# Mutating a nanobody against a lytic cellulose monooxygenase

The target is a lytic cellulose monooxygenase (C4-dehydrogenating) from leotiomyceta.

Target sequence: MKSSALLPLLSSGVLAHYFFPNTVVNGVQSAEWEFIRETNNNPGAEPVEDLSSTFLRCFEKPGRPPSAVLPVTAGSTVGFTSSNSMGHPGPVLFYMARVPDGEDVTTWDPVGDVWFKIDQHGDLGGPYPAFETEMREISTTIPKTLPNGDYLLRAEHIGLHAYGTPQFYIACAQVEVSGGGNGTPGPLVAFPGEYSKEDPGLAVNIYAASQRYEYPGPEVWSG

Starting nanobody, numbered sequentially along the chain: QVQLVESGGGLVQAGGSLRLSCAASGFTFSRSPMWWYRQAPGKEREWVAAINPYGIATWYADSVKGRFTISRDNAKNTVYLQMNSLKPEDTAVYYCNVKKLGKNYLVIDYWGQGTQVTVSA

In silico complex, binder last:
């Protein structure tokens, strides 16, 4: 067992580990796991550390109860609340995967090259990696030209505080996109598969690096 | 509201020393990286030094490495720049800087008003 001192007291702010149980749309926070596939780290809050793990897709808890589908409009903002203050420095990344026609968004397993990156942020742009910490929510905007349909929206925060051992905090919301356009999302990548331990954005010692941060993964498709 | 106030500048002969201070307020200083920049007349603003939130890691531009030392006191919400072995080319307005994620995750730079350092030959 990857050890994490579990201490679930009356306050969620005790540990530096977290999960993303709620969506926020138009200032309205969902119930826990209402639109997000319950993650395997509930309640222990352990990250994914194994780059070959299928948990890199959506970190889904085996046997999770069904989650609902969140209607969203292309161009709108979707937030993910954190169960705890996000104390680890590192980037925020968002990917989407289109559910194929005939598949059920609530059960579809996103195997293969199905993921495209829609957003990345958090590096403060100095001549060395620097990140804000202590966020309680991360969010992204659905690209305006995204074709209508059902998608998984993958939120990811990567903790880079322990050189050589990046920590991945991942959750997927199930969304139905309307009001979009005729864009062609890409490049498409796979999880696991896209990240390697040699990636400059993962193999970085953020306390000693003298170069700009390089986000892992493909280029952003912004629509 | 983020506020940065630099002090400690002045006129000094080459080879001399100065210690700049920057008092910070309006944000959680102890969790924020801090930067020093400078701008000489007719030149673009250039980076000088940086320090991580806990003061464990520091970075310097090549032109000042070995002569300048950045430090911070999180109990006083203050970042410092100790400048030794000053040269006429160090003459500039020195700015304290903090970078924050703003609306839509755009990085916003906050600057103080600056403090003038003049190094005479």
């Amino acid at each position: 067992m990857k050890s994490s001192a579990l201490l679930p007291l009356l306050s969620s702010g005790v540990l530096a580990h977290y999960f993303f149980p709620n969506t926020v749309v138009n200032g309205v926070q969902s119930a826990e796991w209402e639109f997000i596939r319950e993650t395997n780290n509930n309640p222990g809050a352990e990250p994914v550390e194994d780059l070959s793990s299928t948990f890199l897709r959506c970190f889904e808890k085996p046997g999770r109860p069904p989650s609902a589908v969140l209607p969203v409009t292309a161009g709108s903002t979707v937030g993910f609340t954190s169960s705890n203050s996000m104390g680890h420095p590192g980037p925020v990344l968002f990917y989407m995967a289109r559910v194929p026609d005939g598949e059920d968004v609530t059960t579809w397993d996103p195997v293969g090259d199905v993921w495209f990156k829609i957003d990345q942020h958090g590096d403060l742009g100095g001549p060395y990696p620097a990140f804000e910490t202590e966020m309680r929510e991360i969010s992204t905007t659905i690209p305006k030209t995204l074709p209508n349909g059902d998608y998984l929206l993958r939120a990811e925060h990567i903790g880079l505080h322990a050189y050589g051992t990046p920590q991945f905090y991942i959750a997927c919301a199930q969304v139905e996109v309307s009001g979009g356009g005729n864009g062609t999302p890409g490049p498409l990548v796979a999880f696991p598969g896209e990240y390697s331990k040699e990636d400059p954005g993962l193999a970085v010692n953020i306390y000693a690096a003298s170069q700009r941060y390089e986000y892992p993964g493909p280029e952003v498709w912004s629509g | 509201q983020v506020q940065l106030v630099e002090s400690g500048g002045g006129l000094v002969q080459a080879g001399g020393s100065l210690r700049l201070s920057c008092a910070a307020s309006g944000f959680t200083f102890s969790r924020s990286p801090m930067w020093w920049y400078r701008q000489a007349p007719g030149k673009e603003r250039e980076w000088v030094a940086a320090i991580n939130p806990y003061g464990i890691a520091t970075w310097y531009a090549d032109s000042v490495k070995g002569r300048f030392t950045i430090s911070r006191d999180n109990a006083k919400n203050t970042v410092y720049l100790q400048m030794n072995s000053l040269k006429p080319e160090d003459t500039a307005v020195y700015y304290c800087n903090v970078k924050k994620l703003g609306k839509n995750y755009l990085v916003i730079d906050y600057w103080g008003q600056g403090t003038q350092v003049t190094v005479s030959a």

All structures and binding changes here are computational predictions rather than measurements.

## 1. I56F

The nanobody's I56, in CDR2, has no stable contact with the target. With I56F, predicted association improves, and this design becomes the parent. F56 lies against target L7, L10 and Y207, so the larger, flat ring probably reaches hydrophobic surface that isoleucine misses.

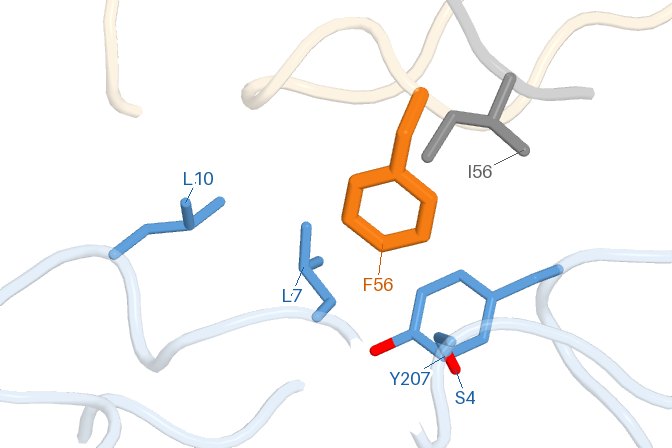
I56F near target S4, L7, L10 and Y207, with the old side chain gray, the new one orange and target residues blue. Throughout, dashed lines are the polar contacts of just the one model drawn; the text counts only contacts that most of the models share.

## 2. F56L

Leucine replaces the ring that touches target L7, L10 and Y207. Against the parent, F56L likely loses on modelled binding, so F56 stays. L56 holds none of those contacts, although binder R31 gains a salt bridge to target E134. Hydrophobicity alone seems insufficient at position 56.

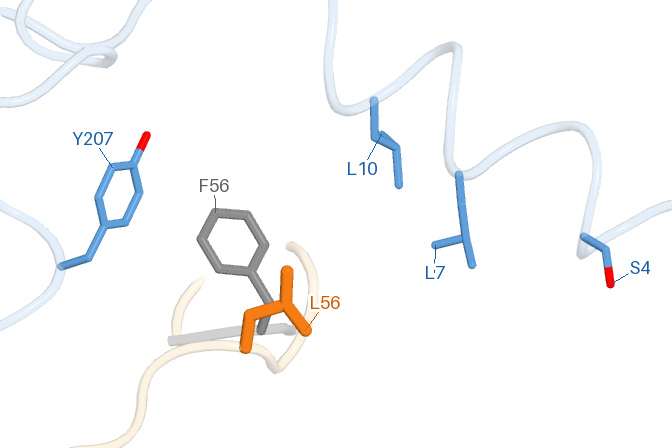
F56L near target S4, L7, L10 and Y207.

## 3. Y54G, F56L and Y105G

In CDR2, Y54 touches target L10, and F56 touches target L7, L10 and Y207. In CDR3, Y105 rests on target H121 and S139 and hydrogen-bonds to the serine. The model estimates that Y54G, F56L and Y105G together leave binding about unchanged, and the parent stays.

G54 and L56 have no lasting contacts, and G105 only grazes target H121. Elsewhere, binder R31 gains a backbone hydrogen bond to target T133, while binder P33 and K100 settle against target F131 and E132, respectively. These gains may offset the lost rings.

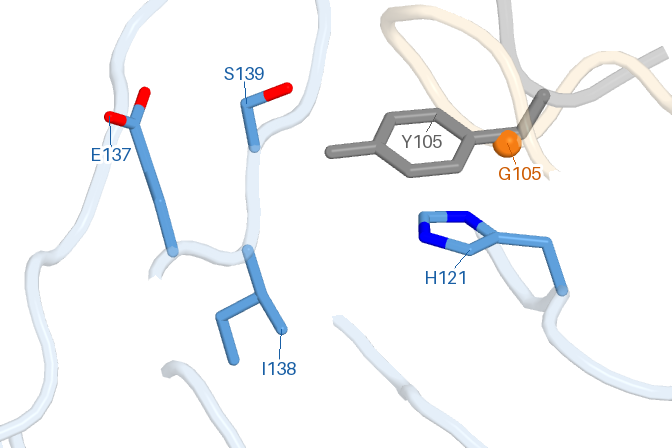
Y105G near target H121, E137, I138 and S139.

## 4. D109E

Binder D109, in CDR3, has no regular partner on the target. Taken alone, the D109E variant is predicted to bind about as tightly as the parent and is not kept. E109 finds no partner either, so the extra methylene probably has little to act on.

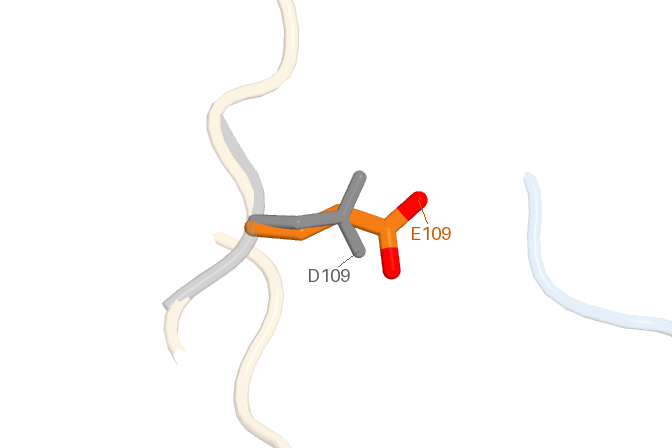
D109E, with no target residue close enough to draw.

## 5. Y105F

This mutation removes the hydroxyl from Y105, which touches target H121 and hydrogen-bonds to the side chain and backbone of target S139. Versus the parent, Y105F is an equally good binder in the model, and Y105 stays.

The hydrogen bonds disappear, but the ring still meets both residues. Binder P33 gains contact with target F131, and binder Y54 hydrogen-bonds to target E134. Either the hydroxyl adds little or these gains compensate.

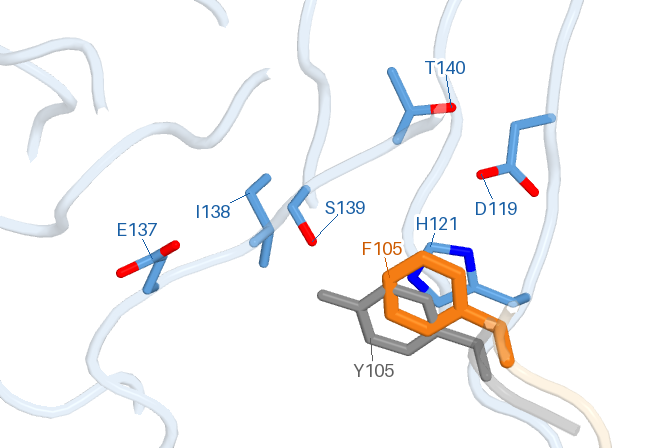
Y105F among target residues including D119, H121 and S139.

## 6. A57M

The small A57, in CDR2, sits against target Y207. With A57M, predicted association deteriorates sharply, so alanine stays.

M57 still touches that tyrosine, but binder W59 loses its hydrogen bond to the backbone of target A209, and binder P33 loses contact with target A130. The longer side chain probably crowds a snug spot and displaces other parts of the interface.

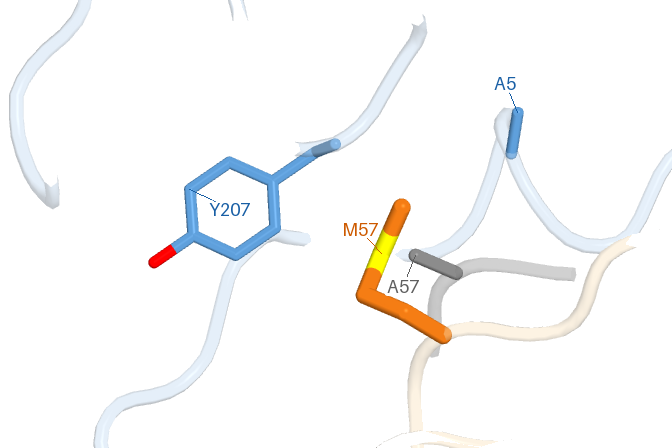
A57M near target A5 and Y207.

## 7. F56G

Glycine removes the side chain that meets target L7, L10 and Y207. Against the parent, F56G is expected to lose on binding and is dropped. G56 has no persistent contact, which supports the idea that the ring provides useful packing.

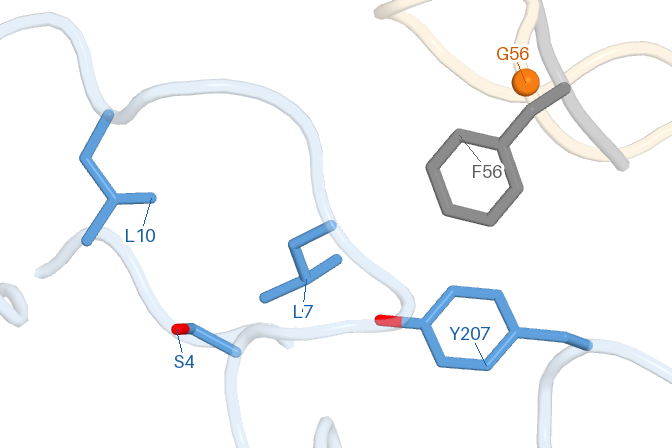
F56G near target S4, L7, L10 and Y207.

## 8. Y54L

Binder Y54 leans on target L10. The model estimates that Y54L leaves binding much the same, so the parent stands. L54 gives up that contact, while binder P33 and L101 pick up target F131 and G122, respectively. The lost contact appears minor or easily replaced.

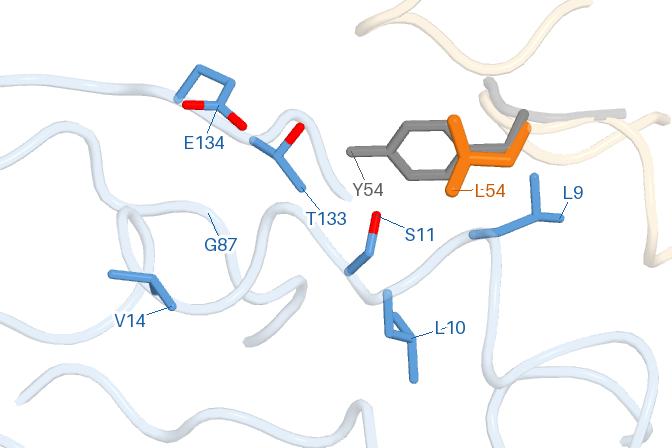
Y54L among target residues including L10, G87, T133 and E134.

## 9. P33E

P33, in CDR1, nestles against target L124 and A130. Taken alone, the P33E variant is predicted to bind more tightly than the parent, and it takes over that role.

E33 keeps target A130, leaves L124, and both touches and hydrogen-bonds to target Y128. Glutamate's reach and ability to accept a hydrogen bond may explain the gain, since no salt bridge appears.

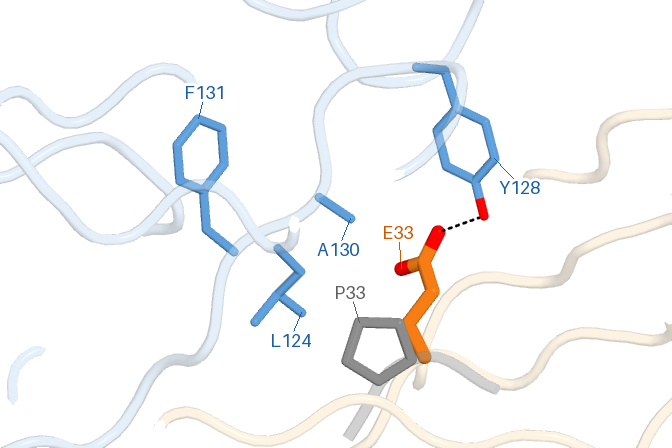
P33E near target L124, Y128, A130 and F131.

## 10. R31G

R31, also in CDR1, lies against target E134. Versus the parent, R31G is a much weaker binder in the model and is not carried forward.

The G31 backbone hydrogen-bonds to target T133, and binder S30 and Y54 gain hydrogen bonds to target E134 and G87, respectively. However, binder W47 loses target P127, and binder L101 loses its packing and backbone hydrogen bond with target E132. The new bonds seem to come at the expense of the wider fit.

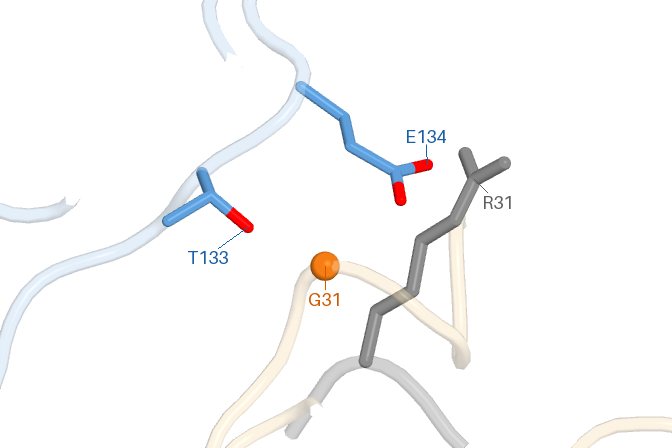
R31G near target T133 and E134.

## 11. R31H, E33M and W59T

Binder R31 touches target E134, and binder E33 engages target Y128 and A130. W59, in CDR2, contacts target Y128 and Y207 and hydrogen-bonds to the backbone of target A209. With R31H, E33M and W59T, predicted association deteriorates greatly, and the parent stays.

The model cannot place this nanobody reliably, so there are no new contacts to interpret. Losing the broad tryptophan ring is a plausible cause, but it cannot be separated from the other mutations.

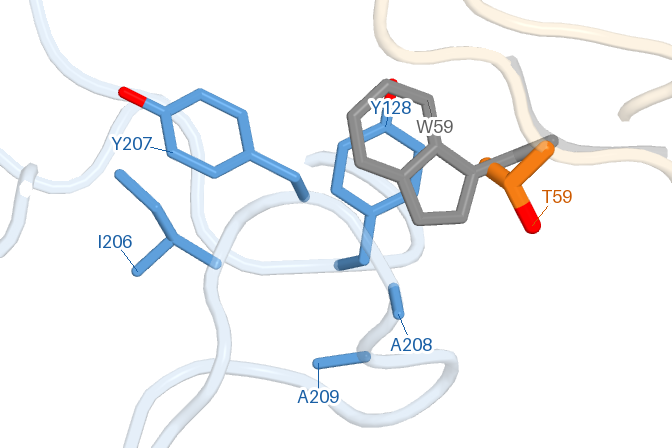
W59T near target Y128, I206, Y207, A208 and A209.

## 12. D109E

In the parent carrying E33, binder D109 still lacks a stable target contact. D109E likely ties with this parent on computed binding and is left out. E109 again engages nothing, as expected for a position outside the interface.

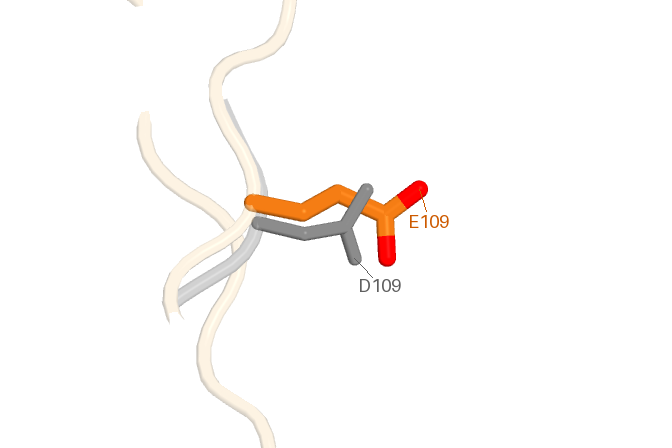
D109E, with no target residue within drawing range.

## 13. F56D

In the current parent, F56 touches only target Y207. The model estimates that F56D diminishes binding, so phenylalanine remains. D56 loses the contact, probably because a short, charged side chain cannot cover a tyrosine as another ring can.

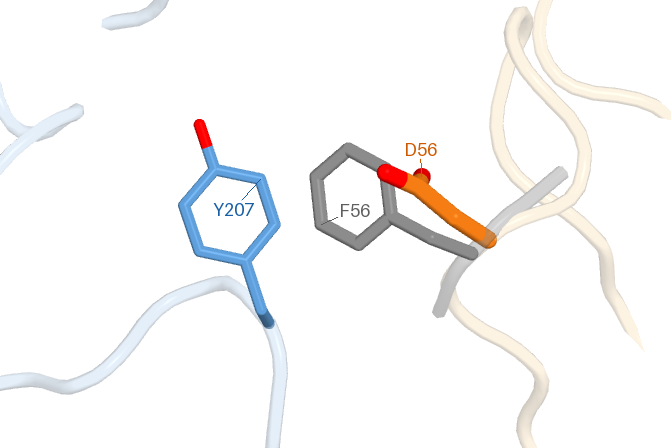
F56D beside target Y207.

## 14. Y105R

Binder Y105 still rests on target H121 and S139, hydrogen-bonding to the latter. Taken alone, Y105R is predicted to bind less tightly than the parent and is dropped.

R105 keeps target H121 and forms a salt bridge with target D119, but lets go of the serine. Binder L101 also loses its packing against target E132. The salt bridge may not repay the cost of fitting and desolvating a long, charged side chain.

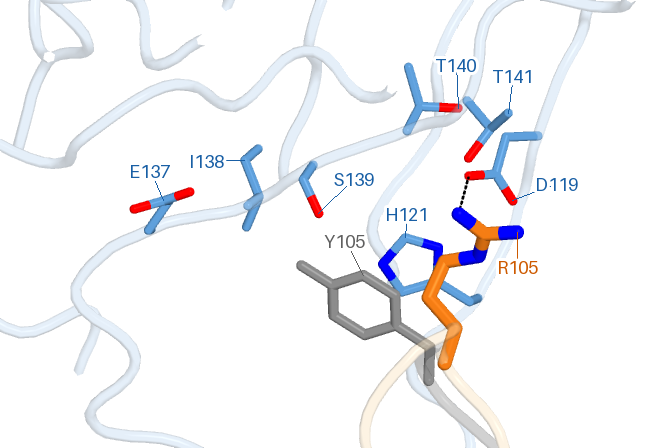
Y105R among target residues including D119, H121 and S139.

## 15. Y105H

Histidine replaces the tyrosine that contacts target H121 and S139. Versus the parent, Y105H is predicted to be about as good a binder, and the parent stays.

H105 touches and hydrogen-bonds to target H121 but no longer contacts target S139. The serine contact thus seems dispensable when a compact ring holds on to the target's histidine.

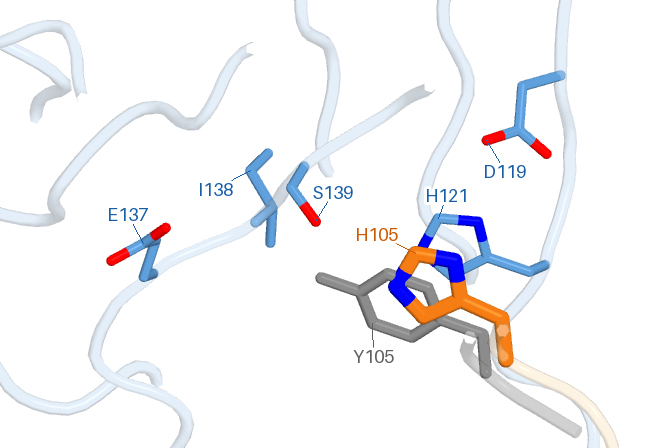
Y105H among target residues including D119, H121 and S139.

## 16. R31G, E33P and Y105F

In the parent, R31 touches target E134, E33 engages target Y128 and A130, and Y105 meets target H121 and S139. With R31G, E33P and Y105F, predicted association improves, and all three are kept.

The nanobody shifts on the target. G31 makes a backbone-to-backbone hydrogen bond with target T133, the restored P33 contacts target L124, A130, F131 and E132, and F105 retains the tyrosine's packing. Binder T28 and S30 engage target E134, and binder W35 hydrogen-bonds to the backbone of target G126. Binder L101 loses target E132.

R31G alone is strongly disfavored alongside E33, so context matters. Flexible glycine and rigid proline may together seat CDR1 differently, although this comparison isolates no single mutation.

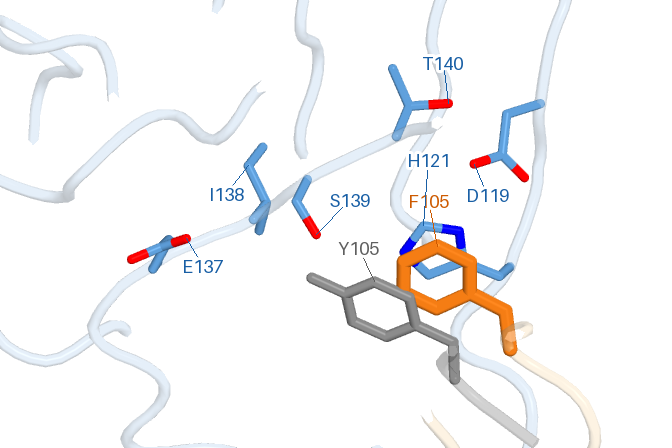
Y105F among target residues including H121, S139 and T140.

## What this target wants from a binder

Design 16 is the best overall, with far better predicted binding than the start. Its net mutations are R31G, I56F and Y105F.

Final sequence: QVQLVESGGGLVQAGGSLRLSCAASGFTFSGSPMWWYRQAPGKEREWVAAINPYGFATWYADSVKGRFTISRDNAKNTVYLQMNSLKPEDTAVYYCNVKKLGKNFLVIDYWGQGTQVTVSA

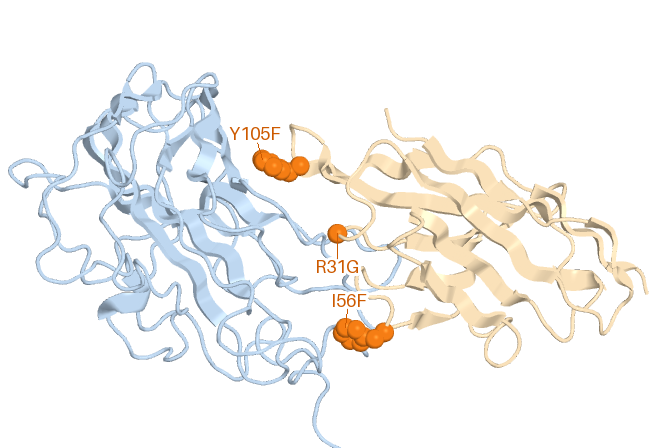
The final complex, with the target pale blue, the binder pale orange and side chains that differ from the start as orange spheres.

Around target Y207, the predictions favor an aromatic ring at binder position 56 and a small residue at 57. Binder W59 spans target Y207 and Y128, while framework W47 covers target P127 and Y128. Binder P33, W35, K99, L101 and V107 surround target L124, and binder K100 forms a salt bridge with target E132. The tryptophans and these CDR3 residues are never mutated alone, so their importance is inferred from contacts.

Along target A130 to E134, the predictions favor binder G31 with P33, as modelled alongside F105. When R31 is present, they prefer glutamate at 33. Beside target H121, binder position 105 accepts tyrosine, phenylalanine or histidine, and positions 54 and 109 tolerate the substitutions tried.

The predictions argue against leucine, glycine or aspartate at binder position 56, methionine's bulk at 57, arginine at 105, G31 paired with E33, and the combination of R31H, E33M and W59T. They reward a new hydrogen bond or salt bridge only when the rest of the interface also fits.